Engineer: A tyrosine on an exposed strand marks this site, offering its ring to a binder's helix and its backbone to a binder's strand. The target is a bacterial AraC-type arabinose-binding/dimerisation domain-containing protein: MPTTLFIDTTKLPREKTPGGGERTEILNDALAGAKNVVGTLRWLESGERFAAASSNRHQLLYLMEGEGSITLEGKTHGVTQGMGLYLGPSESATIEAAPGATLKIFHLVVPQIPKFSGAE

The starting design is a 72-residue minibinder: DVEDFVSLLSLLLKIFPNERMEFLKKVSESKSSAFIKKLQSALQKLAAASGIERVEIREKDGIIFIRLEYEQ

Backbone model:
């Protein structure tokens, strides 16, 4: 059996995201056996926003297509294809598609490794 | 923190190989020098394993920008 899994992301259902845009998970345990990471494709149309909320997780957002802006700590930065953003725990950001553009984002989220407590 | 970023970046490079990339990361003012040194060392190791020719790190307005480039 081949160990490589090909996923045609154009065939996966898209879900509407609150606040605007669409998304579909393309990397997770069910599709690819990825137990320690979730990868999501996101689409933002002209002027739509995605809020990468503060969490106890590490996040990496990569701009696959289009143009837009990232607002980080209240400061806005113009971004385009090939750029991305890393968010550590407790950090947050907002991503917005430029007027007249579509922004396609690959969003990786890694759950924090559970802390182990042992008593002897 | 640096190790988690490098792990995520390593995964991304496997999904999107041979692409020019630039990442933004906020750093705290009090720890930016130590963080950048650790990050640069880790990124050089990743670059050697991934065929990346150059890693550039710059800082502007409390944000670091990490650029990964392949030989043309």
């Amino acid at each position: 059996m081949p160990t490589t899994l090909f996923i045609d992301t154009t065939k996966l259902p898209r879900e509407k995201t609150p606040g605007g845009g669409e998304r579909t998970e393309i990397l997770n345990d069910a599709l690819a056996g990825a137990k320690n990471v979730v990868g999501t494709l996101r689409w933002l149309e002209s002027g739509e926003r995605f809020a990468a909320a503060s969490s106890n997780r590490h996040q990496l957002l990569y701009l696959m297509e289009g143009e837009g802006s990232i607002t980080l700590e209240g400061k806005t930065h113009g971004v385009t294809q090939g750029m991305g953003l890393y968010l550590g725990p407790s950090e947050s950001a907002t991503i917005e598609a430029a007027p007249g553009a579509t922004l396609k984002i690959f969003h990786l989220v890694v759950p924090q490794i559970p802390k182990f407590s042992g008593a002897e | 923190d640096v190790e988690d970023f490098v792990s995520l970046l390593s995964l991304l490079l496997k999904i999107f190989p041979n692409e020019r990339m630039e990442f933004l990361k906020k750093v705290s003012e009090s720890k930016s020098s130590a963080f950048i040194k650790k990050l640069q060392s880790a990124l050089q190791k990743l670059a050697a394993a991934s065929g990346i020719e150059r890693v550039e790190i710059r800082e502007k307005d409390g944000i670091i920008f990490i650029r990964l480039e392949y030989e043309q």

Analyst: Every structure and binding verdict here comes from computation rather than experiment. That tyrosine is the target's Y86. The binder's first helix covers it along with target L60, F106 and L108, while the binder's first strand pairs with the target backbone at G82, G84 and Y86.

Engineer: Assuming the L8G/L11A/K25P candidate were built, would it beat the starting design?

Analyst: Probably not; it would fall far short. Binder L8 and L11 normally cover a hydrophobic patch around target L108, and binder K25 forms a salt bridge with target E91. The candidate has no reliable placement. Lost side-chain surface and a proline within the pairing strand could both contribute.

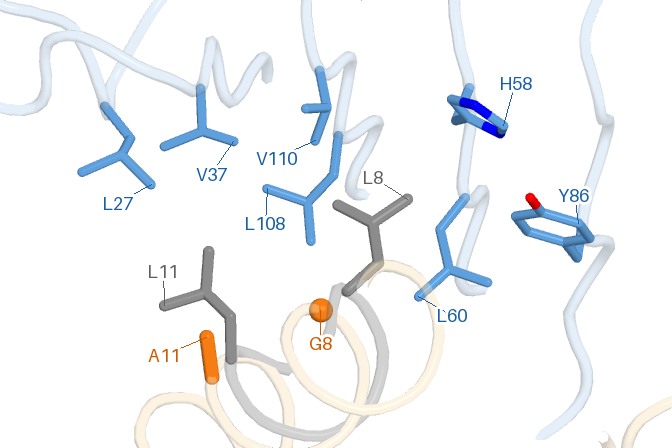
L8G/L11A overlaid on the earlier pose near target L60, Y86 and L108, with old side chains gray, new ones orange and target residues blue. Dashes in these pictures mark polar contacts in a single prediction; the discussion ignores those that don't recur across predictions.

Engineer: If L8M/F23S/L24Y were made, would binding suffer?

Analyst: Yes, predicted binding suffers badly. Binder F23 ordinarily nestles among target L60, Y62, G84 and L85, and serine cannot fill that space. That is a plausible cause, but no dependable complex emerges, and the other substitutions also alter interface residues.

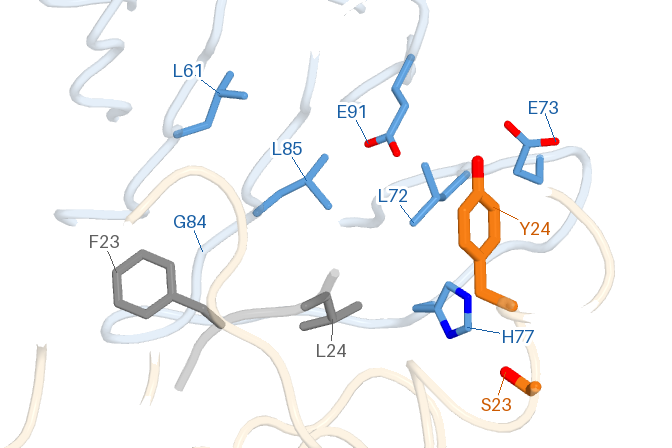
L24Y and F23S overlaid on the earlier pose, with target H77, G84 and L85.

Engineer: Does L24M/K25A leave affinity intact?

Analyst: Yes, predicted affinity is about the same, so the start remains the running best. On the binder's first strand, M24 keeps leucine's backbone hydrogen bonds and its contact with target H77, and also reaches target I70. Binder A25 still touches target Y86 but loses the salt bridge. A gain and a loss may be cancelling.

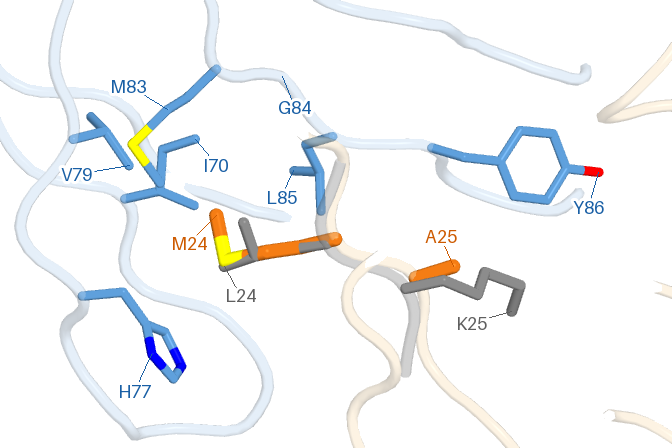
L24M/K25A with target I70, H77 and Y86.

Engineer: Would an E22P/I63V candidate beat the running best?

Analyst: Probably not; it is expected to fall far behind. Binder E22 hydrogen-bonds through its backbone to target G82 and G84, and binder I63, on the third strand, touches target L72. The candidate's position is uncertain. Proline lacks an amide hydrogen and may break the strand pairing, though its effect isn't separated from valine's.

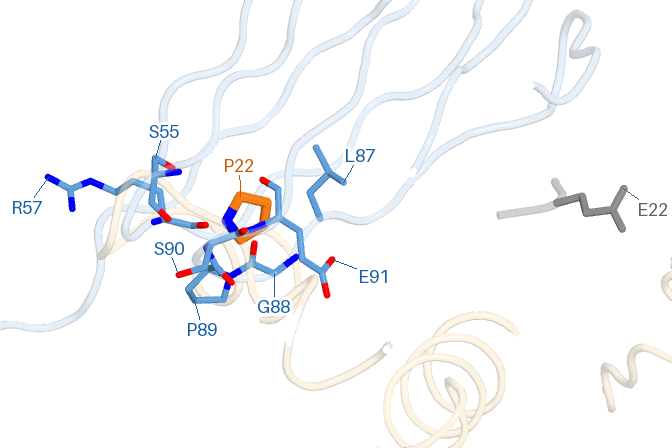
E22P overlaid on the earlier pose, with target R57, L87, P89 and E91.

Engineer: If E3S/L24M were made, would binding suffer?

Analyst: No, predicted binding improves, and both substitutions carry forward. Binder M24 again adds target I70 to its contacts, while helix position 3 has no lasting contact as glutamate or serine. Methionine's longer reach may pay off when binder K25 is retained, but a contribution from S3 can't be excluded.

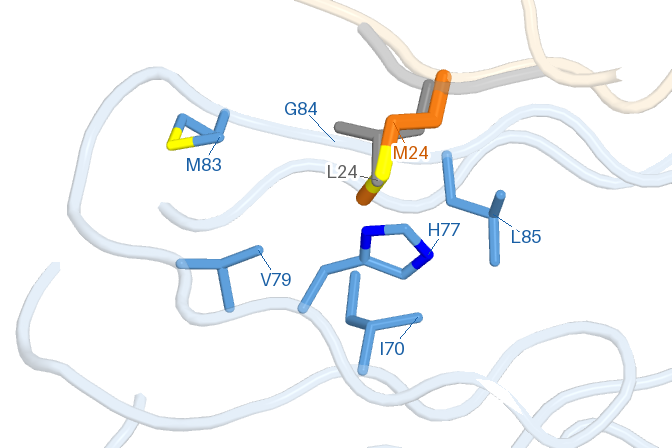
L24M with target I70, H77 and V79.

Engineer: Does D4Y/L12S leave affinity intact?

Analyst: No, modelled affinity drops sharply. Binder Y4 trades aspartate's hydrogen bond to target H58 for one to the backbone of target F116, and adds contact with target V110. Further along the helix, S12 only grazes target L60, F106 and L108, where leucine sits snugly. A small polar residue over that hydrophobic patch probably costs more than the tyrosine offers.

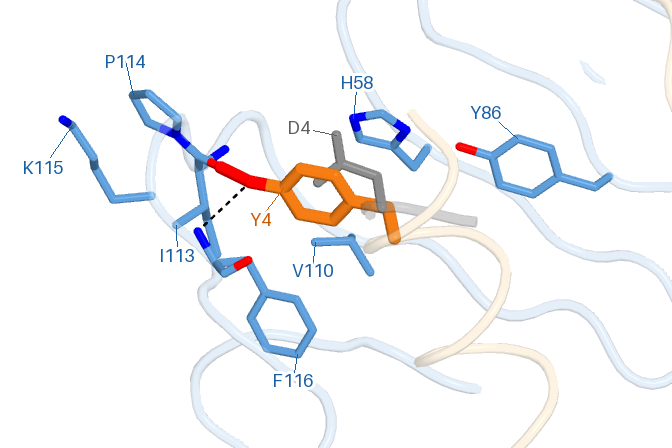
D4Y with target H58, V110 and F116.

Engineer: Assuming L11I/K25G were built, would it beat the running best?

Analyst: Probably not; it would fall short. Binder I11 meets target V37 and L108 just as leucine does. Binder G25, however, loses the salt bridge to target E91 and most of the contact with target Y86. Those losses seem the likelier cause, although isoleucine also suits a helix less well.

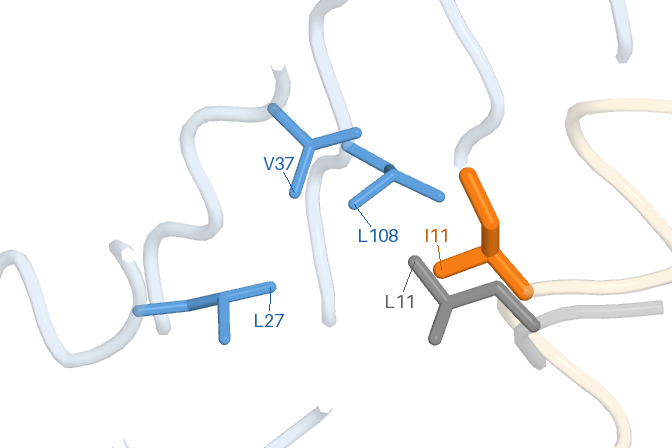
L11I with target L27, V37 and L108.

Engineer: Would binding suffer with L9P/L12G/E22V?

Analyst: Yes, severely, according to the predictions, which find no convincing bound arrangement. Binder L9 only brushes target L60, but proline there could distort the helix. Glycine at binder position 12 removes the side chain covering target L60, Y62, F106 and L108. What valine does to the pairing strand is unresolved.

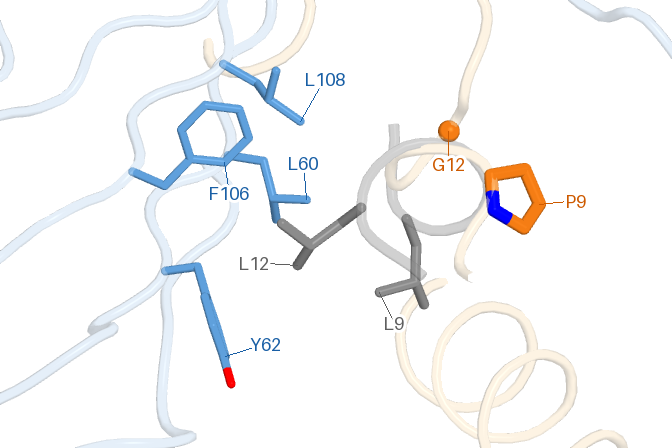
L12G and L9P overlaid on the earlier pose, with target L60, Y62, F106 and L108.

Engineer: Does E22I/I63L leave affinity intact?

Analyst: No, predicted affinity drops. Binder I22 keeps the backbone pairing and adds target M83, while binder L63 reaches target H77 as well as L72. Yet binder F5, F12's neighbour in the interface F23, and position 12 itself all give up contacts: F5 with target L60, L12 with target L108, and F23 with target Y62. The local gains may come at the expense of the central fit.

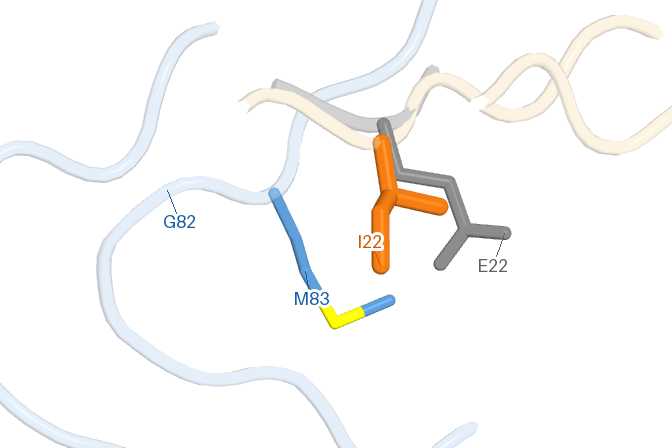
E22I with target G82 and M83.

Engineer: Would a K25R/I66V candidate outdo the running best?

Analyst: Most likely, yes, and both substitutions are kept. Binder R25 rests against target Y86, here without lysine's salt bridge, and position 66 on the binder's third strand has no persistent contact either way. Binder L9 replaces F5 against target L60, and binder L12 loses target L108. These contacts don't clearly explain the gain.

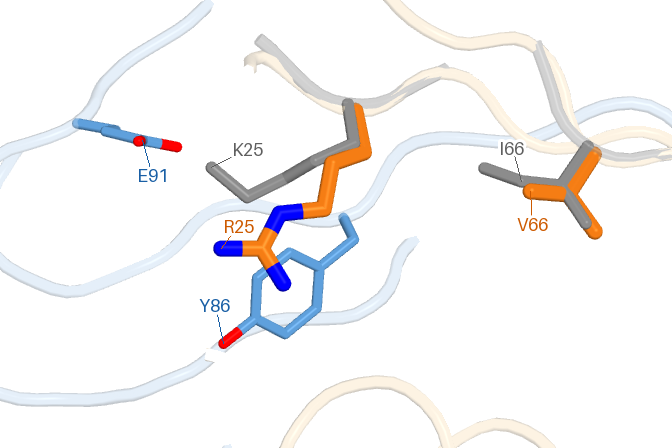
K25R/I66V with target Y86 and E91.

Engineer: If F16Y/R20E/M24L were made, would binding suffer?

Analyst: Yes, the predicted loss is large. In the binder's loop, Y16 keeps target Y62 and M64 but loses F106, and E20 gives up arginine's faint touch on target Y62. Returning to L24 forfeits target I70, and binder D61 loses its salt bridge to target K75. Several losses may be adding up.

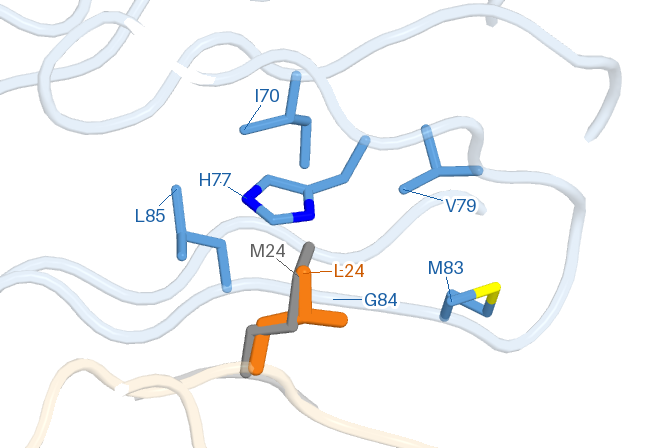
M24L with target I70, H77 and V79.

Engineer: Does F23S/M24Q leave affinity intact?

Analyst: No, expected affinity falls steeply, and the binder has no well-defined position. Binder F23 normally lies against target L60 and Y62, and binder M24 against target I70 and H77. Both become polar, which suggests that the strand needs hydrophobic side chains as well as its backbone bonds.

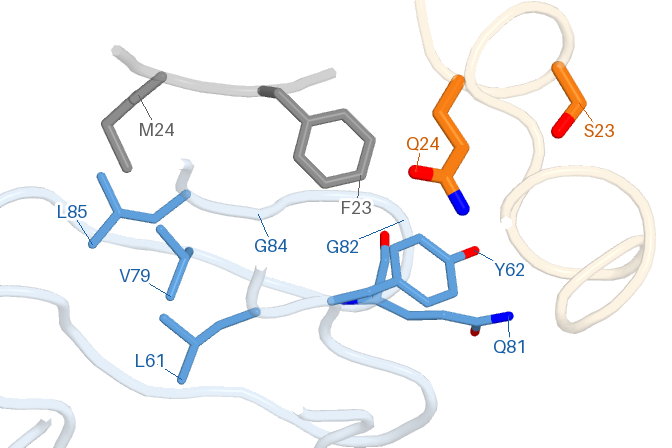
M24Q and F23S overlaid on the earlier pose, with target Y62, V79, G84 and L85.

Engineer: Assuming M24A/R25F were built, would it beat the running best?

Analyst: Probably not; it would trail by a wide margin. Binder A24 retains the backbone bonds but cannot reach target I70 or H77. Binder F25 touches target Y86, as arginine does. The helix gains target I113 while losing contacts with target L60 and V37. Shortening position 24 is a likely cost, though it isn't isolated.

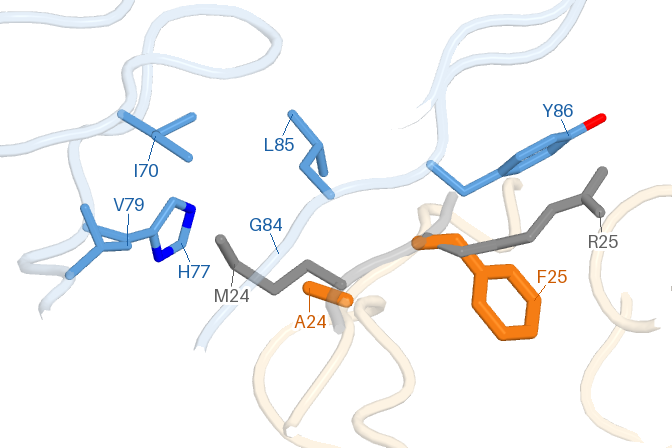
M24A/R25F with target I70, H77 and Y86.

Engineer: Would binding suffer with L8M/L9S/L12V?

Analyst: Yes, computed binding is far weaker, with no trustworthy placement. These binder leucines all meet target L60 in the running best. Serine is polar, and valine is shorter and less comfortable in a helix, so the combination may disrupt that hydrophobic face.

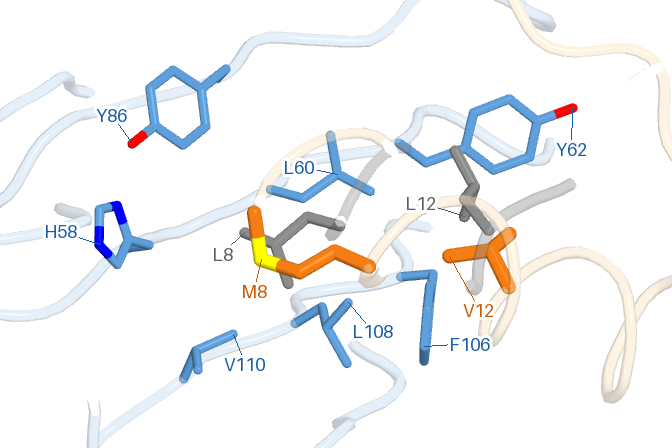
L8M and L12V with target L60, Y62, Y86 and F106.

Engineer: Does F5H/F23W/K26N leave affinity intact?

Analyst: No, predicted affinity plunges. In the running best, binder F5 touches target Y86, binder F23 fits beside target L60 and Y62, and binder K26 forms a salt bridge with target E73. Added polarity, a crowded tryptophan or the lost charge could each matter; the modelled complex is too uncertain to tell.

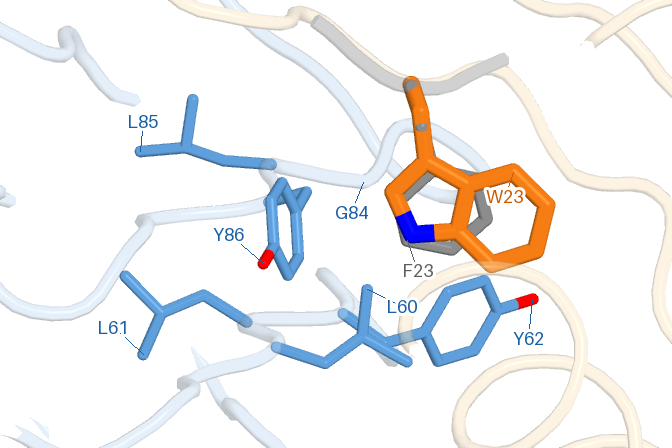
F23W with target L60, Y62, G84 and L85.

Engineer: Would an L12F/E19I/Q44N candidate beat the running best?

Analyst: Most likely, yes, and all three carry forward. Binder F12 meets the same target L60, Y62 and F106 as leucine, perhaps filling that partly aromatic patch better. In the binder's loop, I19 replaces a hydrogen bond to target Y62 with nonpolar contact. Position 44, on the second helix, stays off the interface. Binder V6 and S7 also gain target F116 and K115 respectively, while binder F16 and M21 lose target Y62, so no single substitution earns the credit.

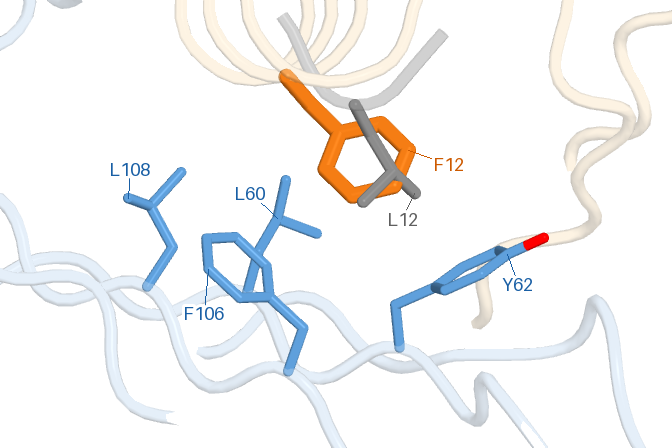
L12F with target L60, Y62, F106 and L108.

Engineer: If L8A/R20N were made, would binding suffer?

Analyst: No, binding is predicted to improve, and both are kept. Binder A8 retains target L60 and Y86 but gives up H58, V110 and I113. Binder N20 preserves the backbone hydrogen bond to target Y62. Binder L11 picks up target V110, although other helix contacts disappear. Alanine might let the helix settle differently beside the bulky binder F12, but the contacts alone don't explain the gain.

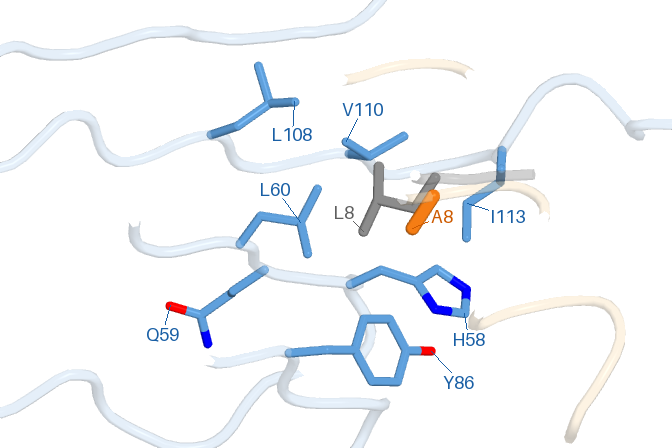
L8A with target H58, L60, Y86 and V110.

Engineer: Which design is best overall?

Analyst: The one carrying E3S/L8A/L12F/E19I/R20N/L24M/K25R/Q44N/I66V, with a confidently modelled interface and far better predicted binding than the start: DVSDFVSALSLFLKIFPNINMEFMRKVSESKSSAFIKKLQSALNKLAAASGIERVEIREKDGIIFVRLEYEQ

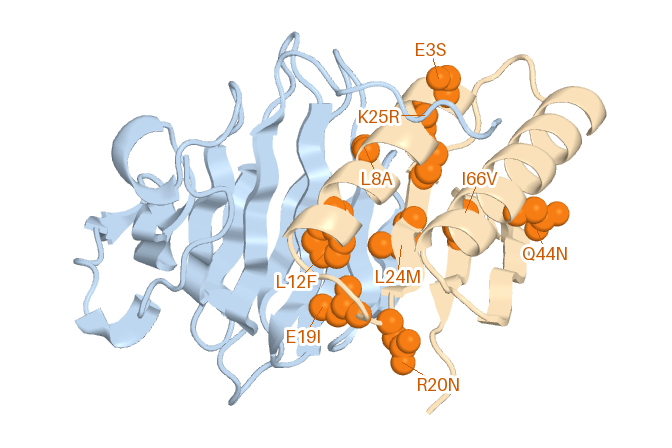
The whole final complex, with the target pale blue, the binder pale orange and side chains that differ from the start as orange spheres.

Engineer: What does this target want from a binder?

Analyst: The predictions favor a paired strand beside a hydrophobic helix. Binder positions 22 and 24 supply backbone bonds to target G82, G84 and Y86. Between them, phenylalanine suits position 23, while a long methionine at 24 reaches target I70, H77 and V79. Positive side chains suit binder positions 25 and 26, which form salt bridges with target E91 and E73 in the final model.

On the binder's helix and loop, they favor hydrophobic residues at 5, 11, 12, 15, 16 and 19, with F12 over target L60, Y62 and F106. Position 8 can be alanine in that setting. Binder V6, S10, L46 and A49 gather around target F116.

They disfavor proline in the helix or pairing strand, glycine at contact positions, small side chains at binder positions 12, 23 and 24, and possibly tryptophan at 23. Since every candidate combines substitutions, these preferences are inferences from the groups in which they appear.